The target is small ribosomal subunit protein bS6 from Desulfitobacterium hafniense.

Target sequence: MKAYEVLYVIRPDLDDEAVAATVDKLSEVVTNNGGADVAIDKWGKRRLAYEVNDYREGFYILMNFNGEARTAQEVERIMKISDAVVRFLTTKKED

Starting antibody Fv, numbered sequentially along each chain: VH: QVQLKQSGPGLVQPSQSLSITCTVSGFSLTSYFIHWVRQSPGKGLEWLGVIFSRGSTYYNTPFTSRLSINKDNSKSQVFFKMNSLQSNDTAIYYCARPGPYEVNIFEYWGQGTLVTVSA VL: DILLTQSPVILSVSPGERVSFSCRASQSYGDDLHWYQQRTNGSPRLLIKYASESVSGIPSRFSGSGSGTDFTLSINSVESEDIADYYCQQSDFALVTFGAGTKLELK

The predicted pose of the binder on its target:
Amino acid sequence: MKAYEVLYVIRPDLDDEAVAATVDKLSEVVTNNGGADVAIDKWGKRRLAYEVNDYREGFYILMNFNGEARTAQEVERIMKISDAVVRFLTTKKED
Amino acid sequence: QVQLKQSGPGLVQPSQSLSITCTVSGFSLTSYFIHWVRQSPGKGLEWLGVIFSRGSTYYNTPFTSRLSINKDNSKSQVFFKMNSLQSNDTAIYYCARPGPYEVNIFEYWGQGTLVTVSA
Amino acid sequence: DILLTQSPVILSVSPGERVSFSCRASQSYGDDLHWYQQRTNGSPRLLIKYASESVSGIPSRFSGSGSGTDFTLSINSVESEDIADYYCQQSDFALVTFGAGTKLELK
Repeated sequence: MKAYEVLYVIRPDLDDEAVAATVDKLSEVVTNNGGADVAIDKWGKRRLAYEVNDYREGFYILMNFNGEARTAQEVERIMKISDAVVRFLTTKKED
Repeated sequence: QVQLKQSGPGLVQPSQSLSITCTVSGFSLTSYFIHWVRQSPGKGLEWLGVIFSRGSTYYNTPFTSRLSINKDNSKSQVFFKMNSLQSNDTAIYYCARPGPYEVNIFEYWGQGTLVTVSA
Repeated sequence: DILLTQSPVILSVSPGERVSFSCRASQSYGDDLHWYQQRTNGSPRLLIKYASESVSGIPSRFSGSGSGTDFTLSINSVESEDIADYYCQQSDFALVTFGAGTKLELK
């Protein structure tokens, strides 16, 4: 078990229900893949730059959990294919 | 008032390790990220890495093998360690804090720590 | 990697003149570009965020403009305390890149 922090950004044109559903889905990916102790910090809408797209903001979510490398890998895989998640960064606490 | 105060090493021999302590006040380390940036004549301002509010880290690629950032939230201290210093690591090293709910727009900076690696 | 090219390397002006600093990005951002001032022996100081957004405590003579790849910092009437190096900064999410800086000096 390692502590992970994942900062991810949900596209700004989703309503509150769709934002909440995305957060819940990613939290379930953690618990379904050997993770635990999920904590969510919603930063609200913040500015964001995209390469060629004109999105100027998104919903920033900081998710904390304890898990294994496979937990974090599956969270990243789901975020990569998600229509809702536009950016993410996974970090791990070093001992 | 928000402050970041850095310890001051000086001359370092080649291959030795660098340790800098950034002591913060006016905010909690559990609520903010802390970044490290260095400044040298050859490379200017260079971002080194970040420690997140709960202690996870992310390092700039060239430094992943020799950089370690840790913290003690109860002491309000962030610890920067870099191994295997060479002459081109001579620089001023800064800790920096983003604004509220910002990742990397640096509102507050430490005073800097000059590190000289002897030739 | 994103490159930030600042020009010119040095600006020499008289007090009271208007001055502009250029920062060009190798890739298009929206307005995710920020400006810092660094006086001799000082730490960097945030001046402008998001290309044009003012920062509390920064004199109103400082302004920013631009989007995409071309960004400008302006001082509409230079004062002696403005003698410093000026840096632009952008980030690709968590990764941070700085320009090489422009030195402002008085004639």

All structures and binding outcomes here are computed predictions, not measurements.

## Round 1

The sequence containing VH R54S and VH Y101N is predicted to bind far more loosely than the starting design, which remains the baseline. In CDR-H2, Arg54 hydrogen-bonds through its backbone to target Glu5 and packs against Glu5 and Asn64. In CDR-H3, Tyr101 lies against target Trp43 and Arg46, with a backbone hydrogen bond to the latter. The variant has no reliable pose, but shortening both side chains plausibly removes needed packing.

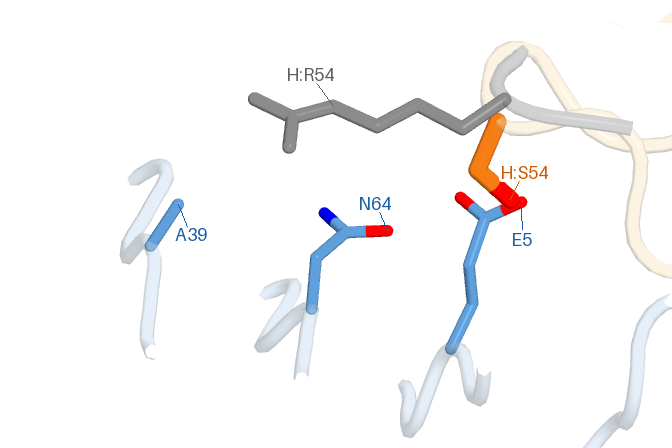
VH R54S overlaid on the baseline pose near target Glu5, Ala39 and Asn64, with the old side chain gray, the new one orange and target residues blue. These views use one predicted model apiece and draw its polar contacts as dashes; only those that persist from model to model count as bonds in the text.

## Round 2

The affinity of the VH R54H, VL G30E variant is estimated to be far below the baseline's. Histidine lacks the reach of Arg54, while glutamate adds charge where CDR-L1 Gly30 only grazes target Arg56. The model cannot place this variant with confidence, so the cause is unresolved.

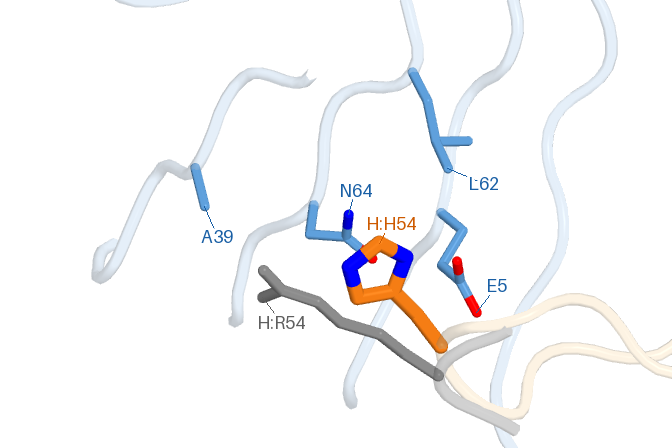
VH R54H overlaid on the baseline pose near target Glu5, Leu62 and Asn64.

## Round 3

With VH R54M and VH S56N, modelled binding drops sharply. Baseline Ser56 hydrogen-bonds to target Glu5 and Thr91 and packs against both, as well as Lys92. No dependable pose emerges. Asparagine may crowd this spot, and methionine removes a positive charge beside the acidic Glu5.

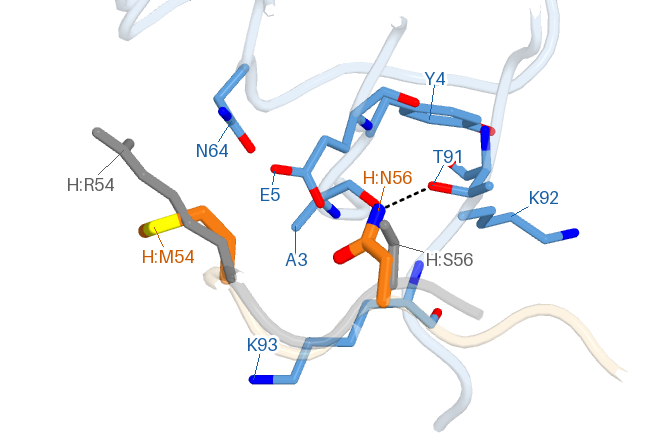
VH S56N and R54M with target Glu5, Asn64, Thr91 and Lys92.

## Round 4

The VH F52R, VH Y58A variant is judged a far weaker binder in the prediction. Both original residues are CDR-H2 aromatics: Phe52 rests on target Glu5, Leu62 and Thr91, and Tyr58 on Leu89. The new pose is uncertain, but adding a charge and removing both rings probably suits this largely nonpolar strand surface poorly.

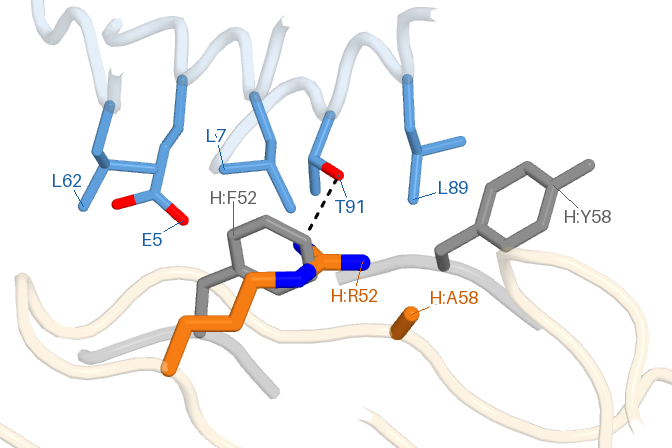
VH F52R and Y58A with target Glu5, Leu62, Leu89 and Thr91.

## Round 5

VH F52Y with VL D32L is expected to impair binding severely. Tyrosine adds a hydroxyl to the ring beside target Leu62, and leucine replaces a polar CDR-L1 residue lying against target Ala49. With no trustworthy pose, the contacts cannot show which change is responsible.

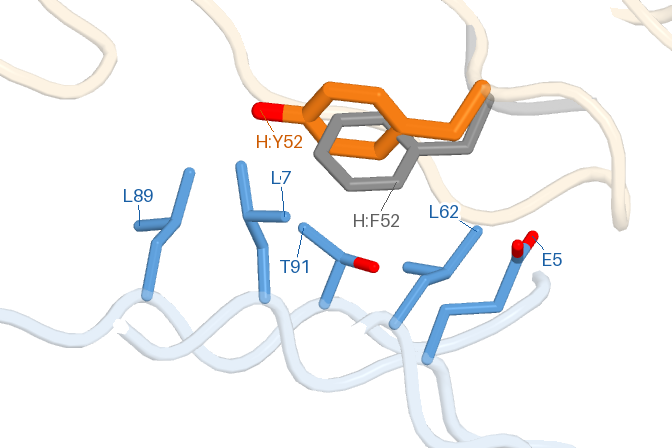
VH F52Y overlaid on the baseline pose near target Glu5, Leu62 and Thr91.

## Round 6

The sequence containing VH S56N and VH Y58M is predicted to bind much more loosely. It enlarges the serine beside target Glu5 and Thr91 and swaps the ring on target Leu89 for a flexible chain. As in round 3, a variant carrying Asn56 has no reliable pose, which suggests limited room there without isolating the cause.

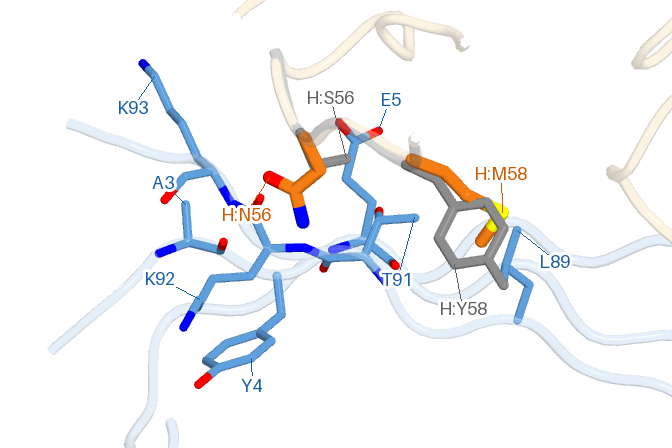
VH S56N and Y58M overlaid on the baseline pose near target Glu5, Leu89 and Thr91.

## Round 7

The affinity of the VH G55S, VL A94S variant is estimated to be far lower than the baseline's. Gly55 hydrogen-bonds through its backbone to target Glu5, while Ala94 in CDR-L3 only brushes target Leu89. The variant's placement is uncertain, though the CDR-H2 turn may need a backbone shape that glycine adopts most easily.

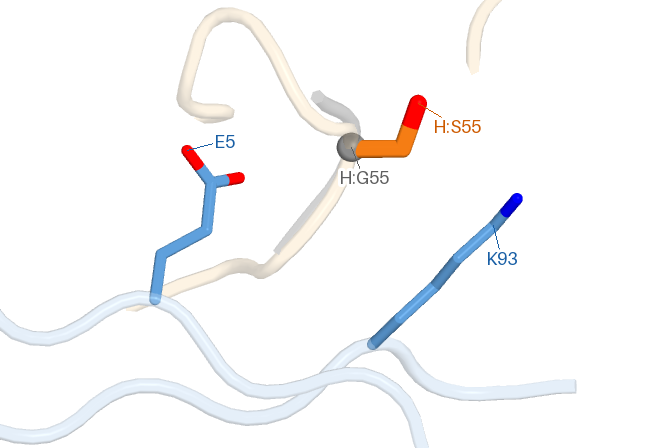
VH G55S overlaid on the baseline pose near target Glu5 and Lys93.

## Round 8

With VH Y58M and VH P100L, computed binding falls steeply. The ring on target Leu89 is again removed. Pro100 makes only glancing contact with target Arg46, but may brace CDR-H3 next to Tyr101. No credible pose is available to test either explanation, and the starting design remains the baseline.

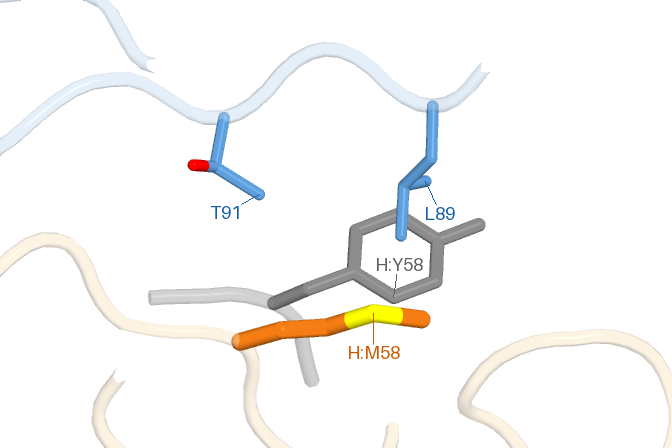
VH Y58M with target Leu89 and Thr91.

## Round 9

The VH S53L, VL S91A variant is judged to bind better in the prediction and becomes the baseline. Ser53 only skims target Glu5 and Leu62, whereas Leu53 packs against Leu62 and forms a backbone hydrogen bond to Glu5. In CDR-L3, Ser91 has no stable contact, and Ala91 just reaches target Ala49. VH Val103 loses its packing on target Trp43. The new leucine-to-leucine contact is a plausible source of the gain, although neither mutation is tested alone.

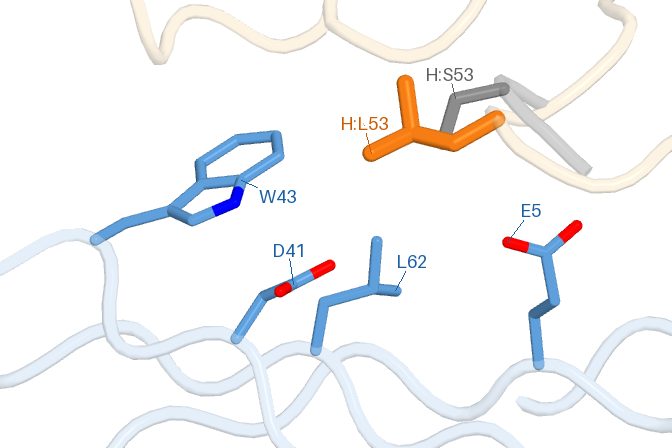
VH S53L with target Glu5, Asp41, Trp43 and Leu62.

## Round 10

VH S56G with VL D32N is expected to improve binding, and both are carried forward into the baseline. Gly56 gives up serine's side-chain contacts with target Glu5, Thr91 and Lys92 but keeps the backbone bond to Glu5. Neighbouring VH Thr57 gains a hydrogen bond to the backbone of target Lys92, perhaps because the loop can settle closer. Asn32 still packs on target Ala49 and, with an amide that can donate hydrogen bonds, now engages the backbone of target Leu48. Either change could contribute.

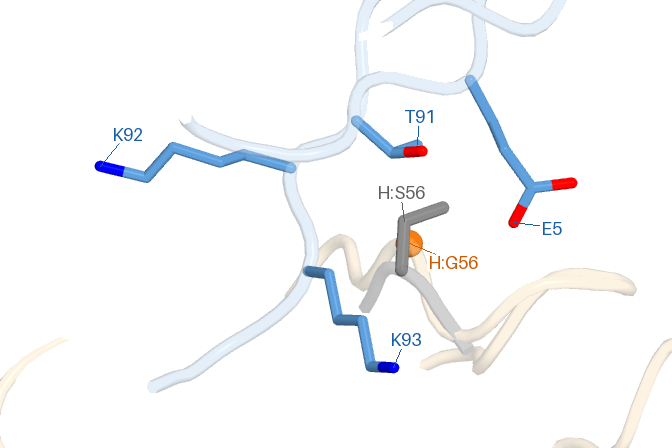
VH S56G with target Glu5, Thr91, Lys92 and Lys93.

## Round 11

The sequence containing VH G55L and VL Y50A is predicted to bind more loosely than the baseline. Leu55 packs on target Lys93 but loses the backbone bond to Glu5, and VH Thr57 loses a bond to target Lys92. In CDR-L2, alanine hardly reaches target Arg47, against which Tyr50 packs. New contacts from VH Val103 to target Tyr60 and VL Tyr29 to target Ala49 apparently do not compensate.

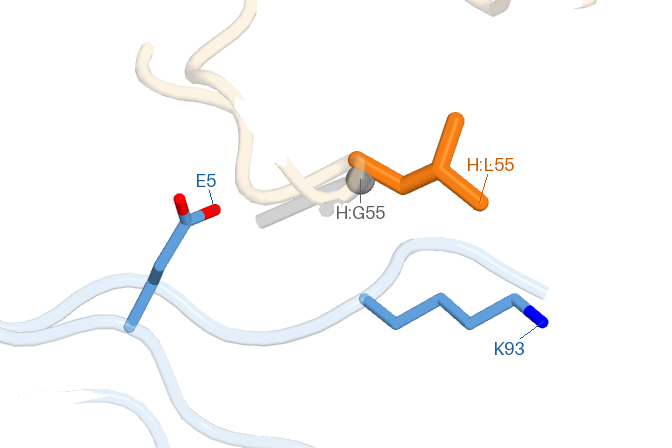
VH G55L with target Glu5 and Lys93.

## Round 12

The affinity of the VH F52W, VH L53K variant is estimated to be lower than the baseline's. Trp52 reaches target Leu7 and Leu89 but leaves Leu62, while Lys53 keeps the contacts of leucine. VL Tyr29 and Asp31 gain packing on target Ala49 and Arg47, respectively. However, VH Gly55 and Gly56 lose their bonds to target Glu5, and VH Thr57 loses its backbone pairing with target Lys92. Disruption of this CDR-H2 network likely outweighs the added packing.

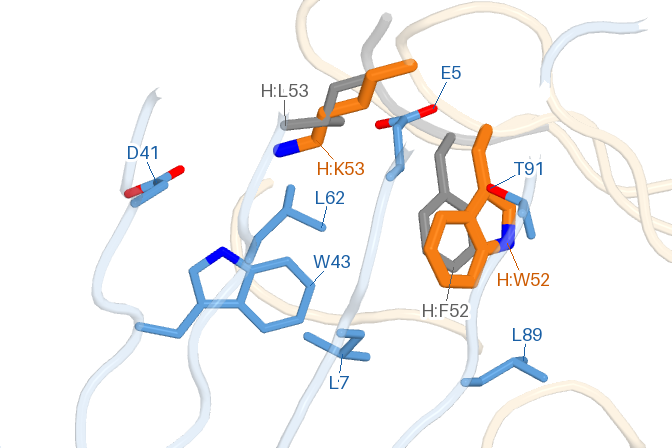
VH F52W and L53K with target Glu5, Leu7, Leu62 and Leu89.

## Round 13

With VH F52W and VL N32D, modelled binding holds steady, and the baseline is kept. Trp52 now retains all of phenylalanine's contacts and adds target Val6, Leu7 and Leu89. Asp32 stays against target Ala49 but loses the bond to Leu48. The effects may cancel, or both may be small. Tryptophan can evidently fit here, which casts suspicion on Lys53, or its pairing with Trp52, in round 12.

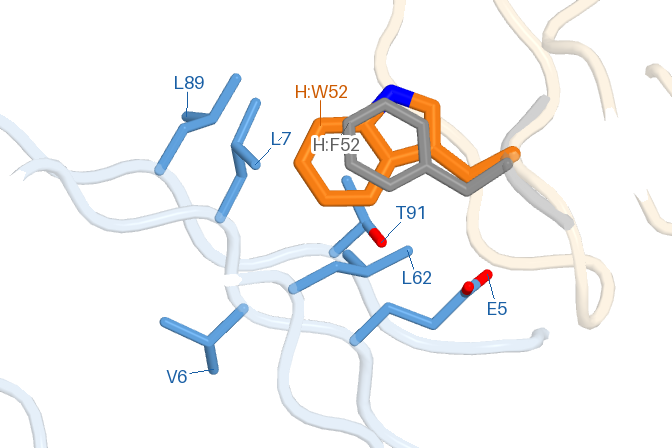
VH F52W with target Glu5, Val6, Leu7, Leu62, Leu89 and Thr91.

## Round 14

The VL F93I, VL A94V variant is judged equivalent to the baseline in predicted binding and is not adopted. Phe93 in CDR-L3 spans target Leu7, Val9, Tyr60, Arg87, Phe88 and Leu89, of which isoleucine keeps only Leu7, Arg87 and Phe88. Val94 packs on Leu89, which alanine only brushes. The two branched residues may together cover enough of this hydrophobic patch to replace the ring.

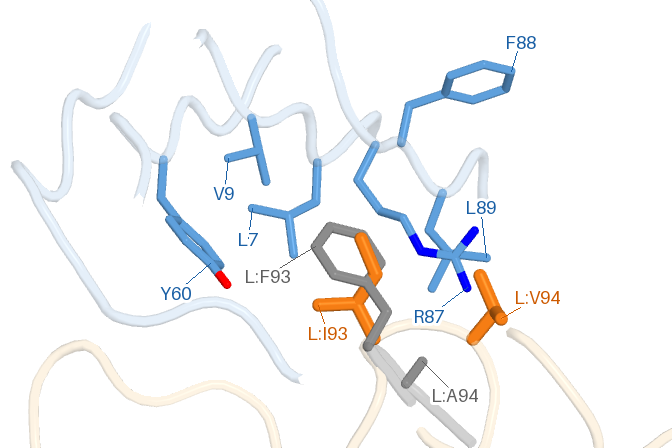
VL F93I and A94V with target Leu7, Val9, Tyr60, Arg87, Phe88 and Leu89.

## Round 15

VH R54S with VH Y101N is expected to impair binding. This is the pair from round 1, but on the current baseline the loss is smaller and the contacts can be read. Ser54 keeps the backbone bond to target Glu5 and hydrogen-bonds to Asn64, but loses arginine's packing. Asn101 still touches target Arg46 but loses both the backbone bond to it and the contact with Trp43. Small polar residues appear to cover these sites less well.

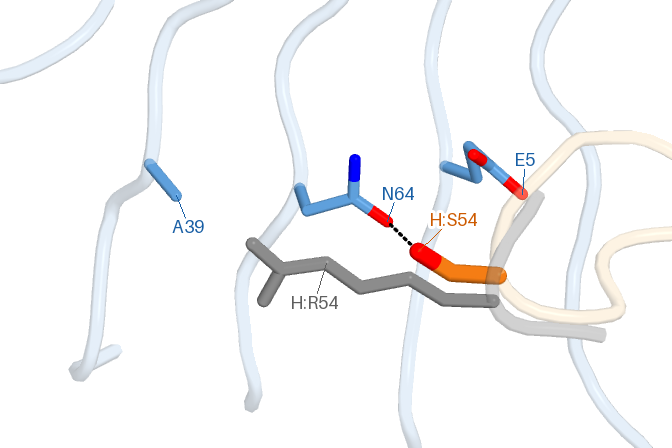
VH R54S with target Glu5, Ala39 and Asn64.

## Round 16

The sequence containing VH T57H and VL D92F is predicted to bind far more loosely. His57 still hydrogen-bonds to the backbone of target Lys92 and packs on Glu94, but the backbone-to-backbone pairing is gone. Phe92 touches target Arg87 but loses aspartate's salt bridge to it and its packing on target Tyr50. VH Leu53 also loses its bond to target Glu5. These polar losses seem to outweigh a new salt bridge from VH Arg54 to target Asp41 and new packing of Leu53 on target Trp43.

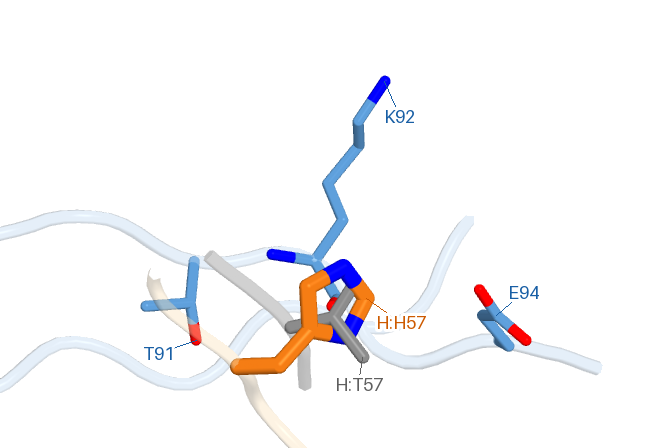
VH T57H with target Thr91, Lys92 and Glu94.

## Round 17

The affinity of the VH L53Y, VL F93Y variant is estimated to be below the baseline's. Tyr53 packs on target Trp43 as well as Leu62 but loses the backbone bond to Glu5, suggesting that the ring displaces the loop. Tyr93 keeps most of phenylalanine's contacts but loses target Tyr60, and its hydroxyl may suit the hydrophobic patch poorly.

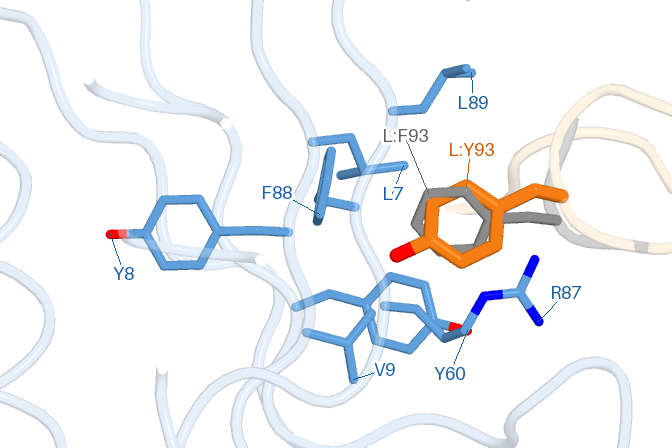
VL F93Y with target Leu7, Val9, Tyr60, Arg87 and Leu89.

## Round 18

With VL D31V and VL N32K, computed binding is about unchanged, and the baseline stands. Val31 loses the salt bridge to target Arg47 and makes no lasting contact. Lys32 gives up the bond to target Leu48 but packs on Ala49 and Tyr50, while VH Asn70 gains contact with target Glu94. These CDR-L1 polar contacts therefore appear dispensable, or replaceable by packing.

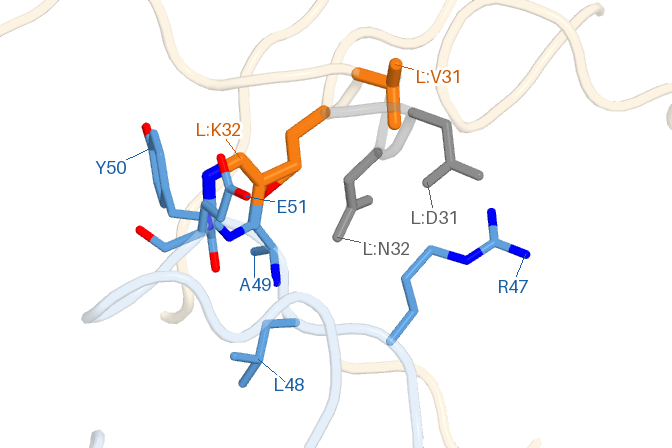
VL N32K and D31V with target Arg47, Leu48, Ala49 and Tyr50.

## What the predictions favor

The best design is the one from round 10, carrying VH S53L, VH S56G, VL D32N and VL S91A. It has a confidently modelled interface and is predicted to bind far better than the starting design.

Final sequence: VH: QVQLKQSGPGLVQPSQSLSITCTVSGFSLTSYFIHWVRQSPGKGLEWLGVIFLRGGTYYNTPFTSRLSINKDNSKSQVFFKMNSLQSNDTAIYYCARPGPYEVNIFEYWGQGTLVTVSA VL: DILLTQSPVILSVSPGERVSFSCRASQSYGDNLHWYQQRTNGSPRLLIKYASESVSGIPSRFSGSGSGTDFTLSINSVESEDIADYYCQQADFALVTFGAGTKLELK

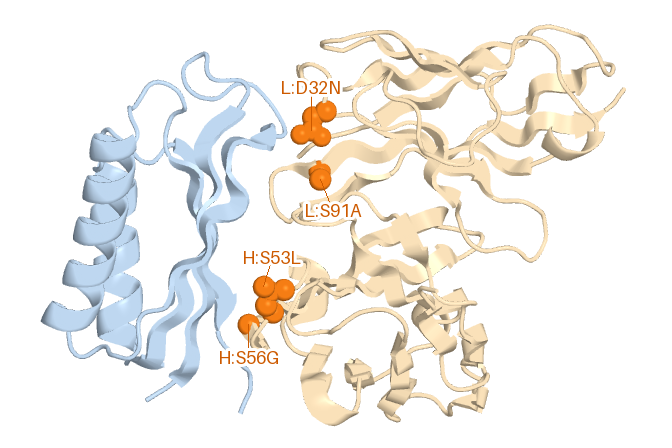
The final complex, with the target pale blue, the binder pale orange and side chains that differ from the start as orange spheres.

The predictions favor a CDR-H2 loop whose backbone, from VH Leu53 to Gly56, hydrogen-bonds to target Glu5, followed by Thr57 paired with target Lys92. This arrangement appears to suit glycine at VH positions 55 and 56, leucine at 53 against target Leu62, and arginine at 54 reaching target Asn64.

The target's nonpolar strand surface favors hydrophobic cover: phenylalanine or possibly tryptophan at VH 52, VH Tyr58 on target Leu89, and VH Phe33, Tyr101 and Val103 around target Trp43. VL Phe93 covers the patch around target Leu7, where isoleucine with a neighbouring valine does about as well. The target's arginines take acidic or aromatic partners, with VL Asp92 at Arg87 and VL Tyr50, Glu53 and Asp31 at Arg47. CDR-L1 positions 31 and 32 look more tolerant, with asparagine retained at 32.

The predictions argue against enlarging VH 55 or 56, shrinking VH 54, 58 or 101, and losing the salt bridge to target Arg87. Because every mutation is tested in a pair, these preferences are inferences. The most consistent is to avoid extra packing that comes at the cost of the CDR-H2 backbone hydrogen bonds.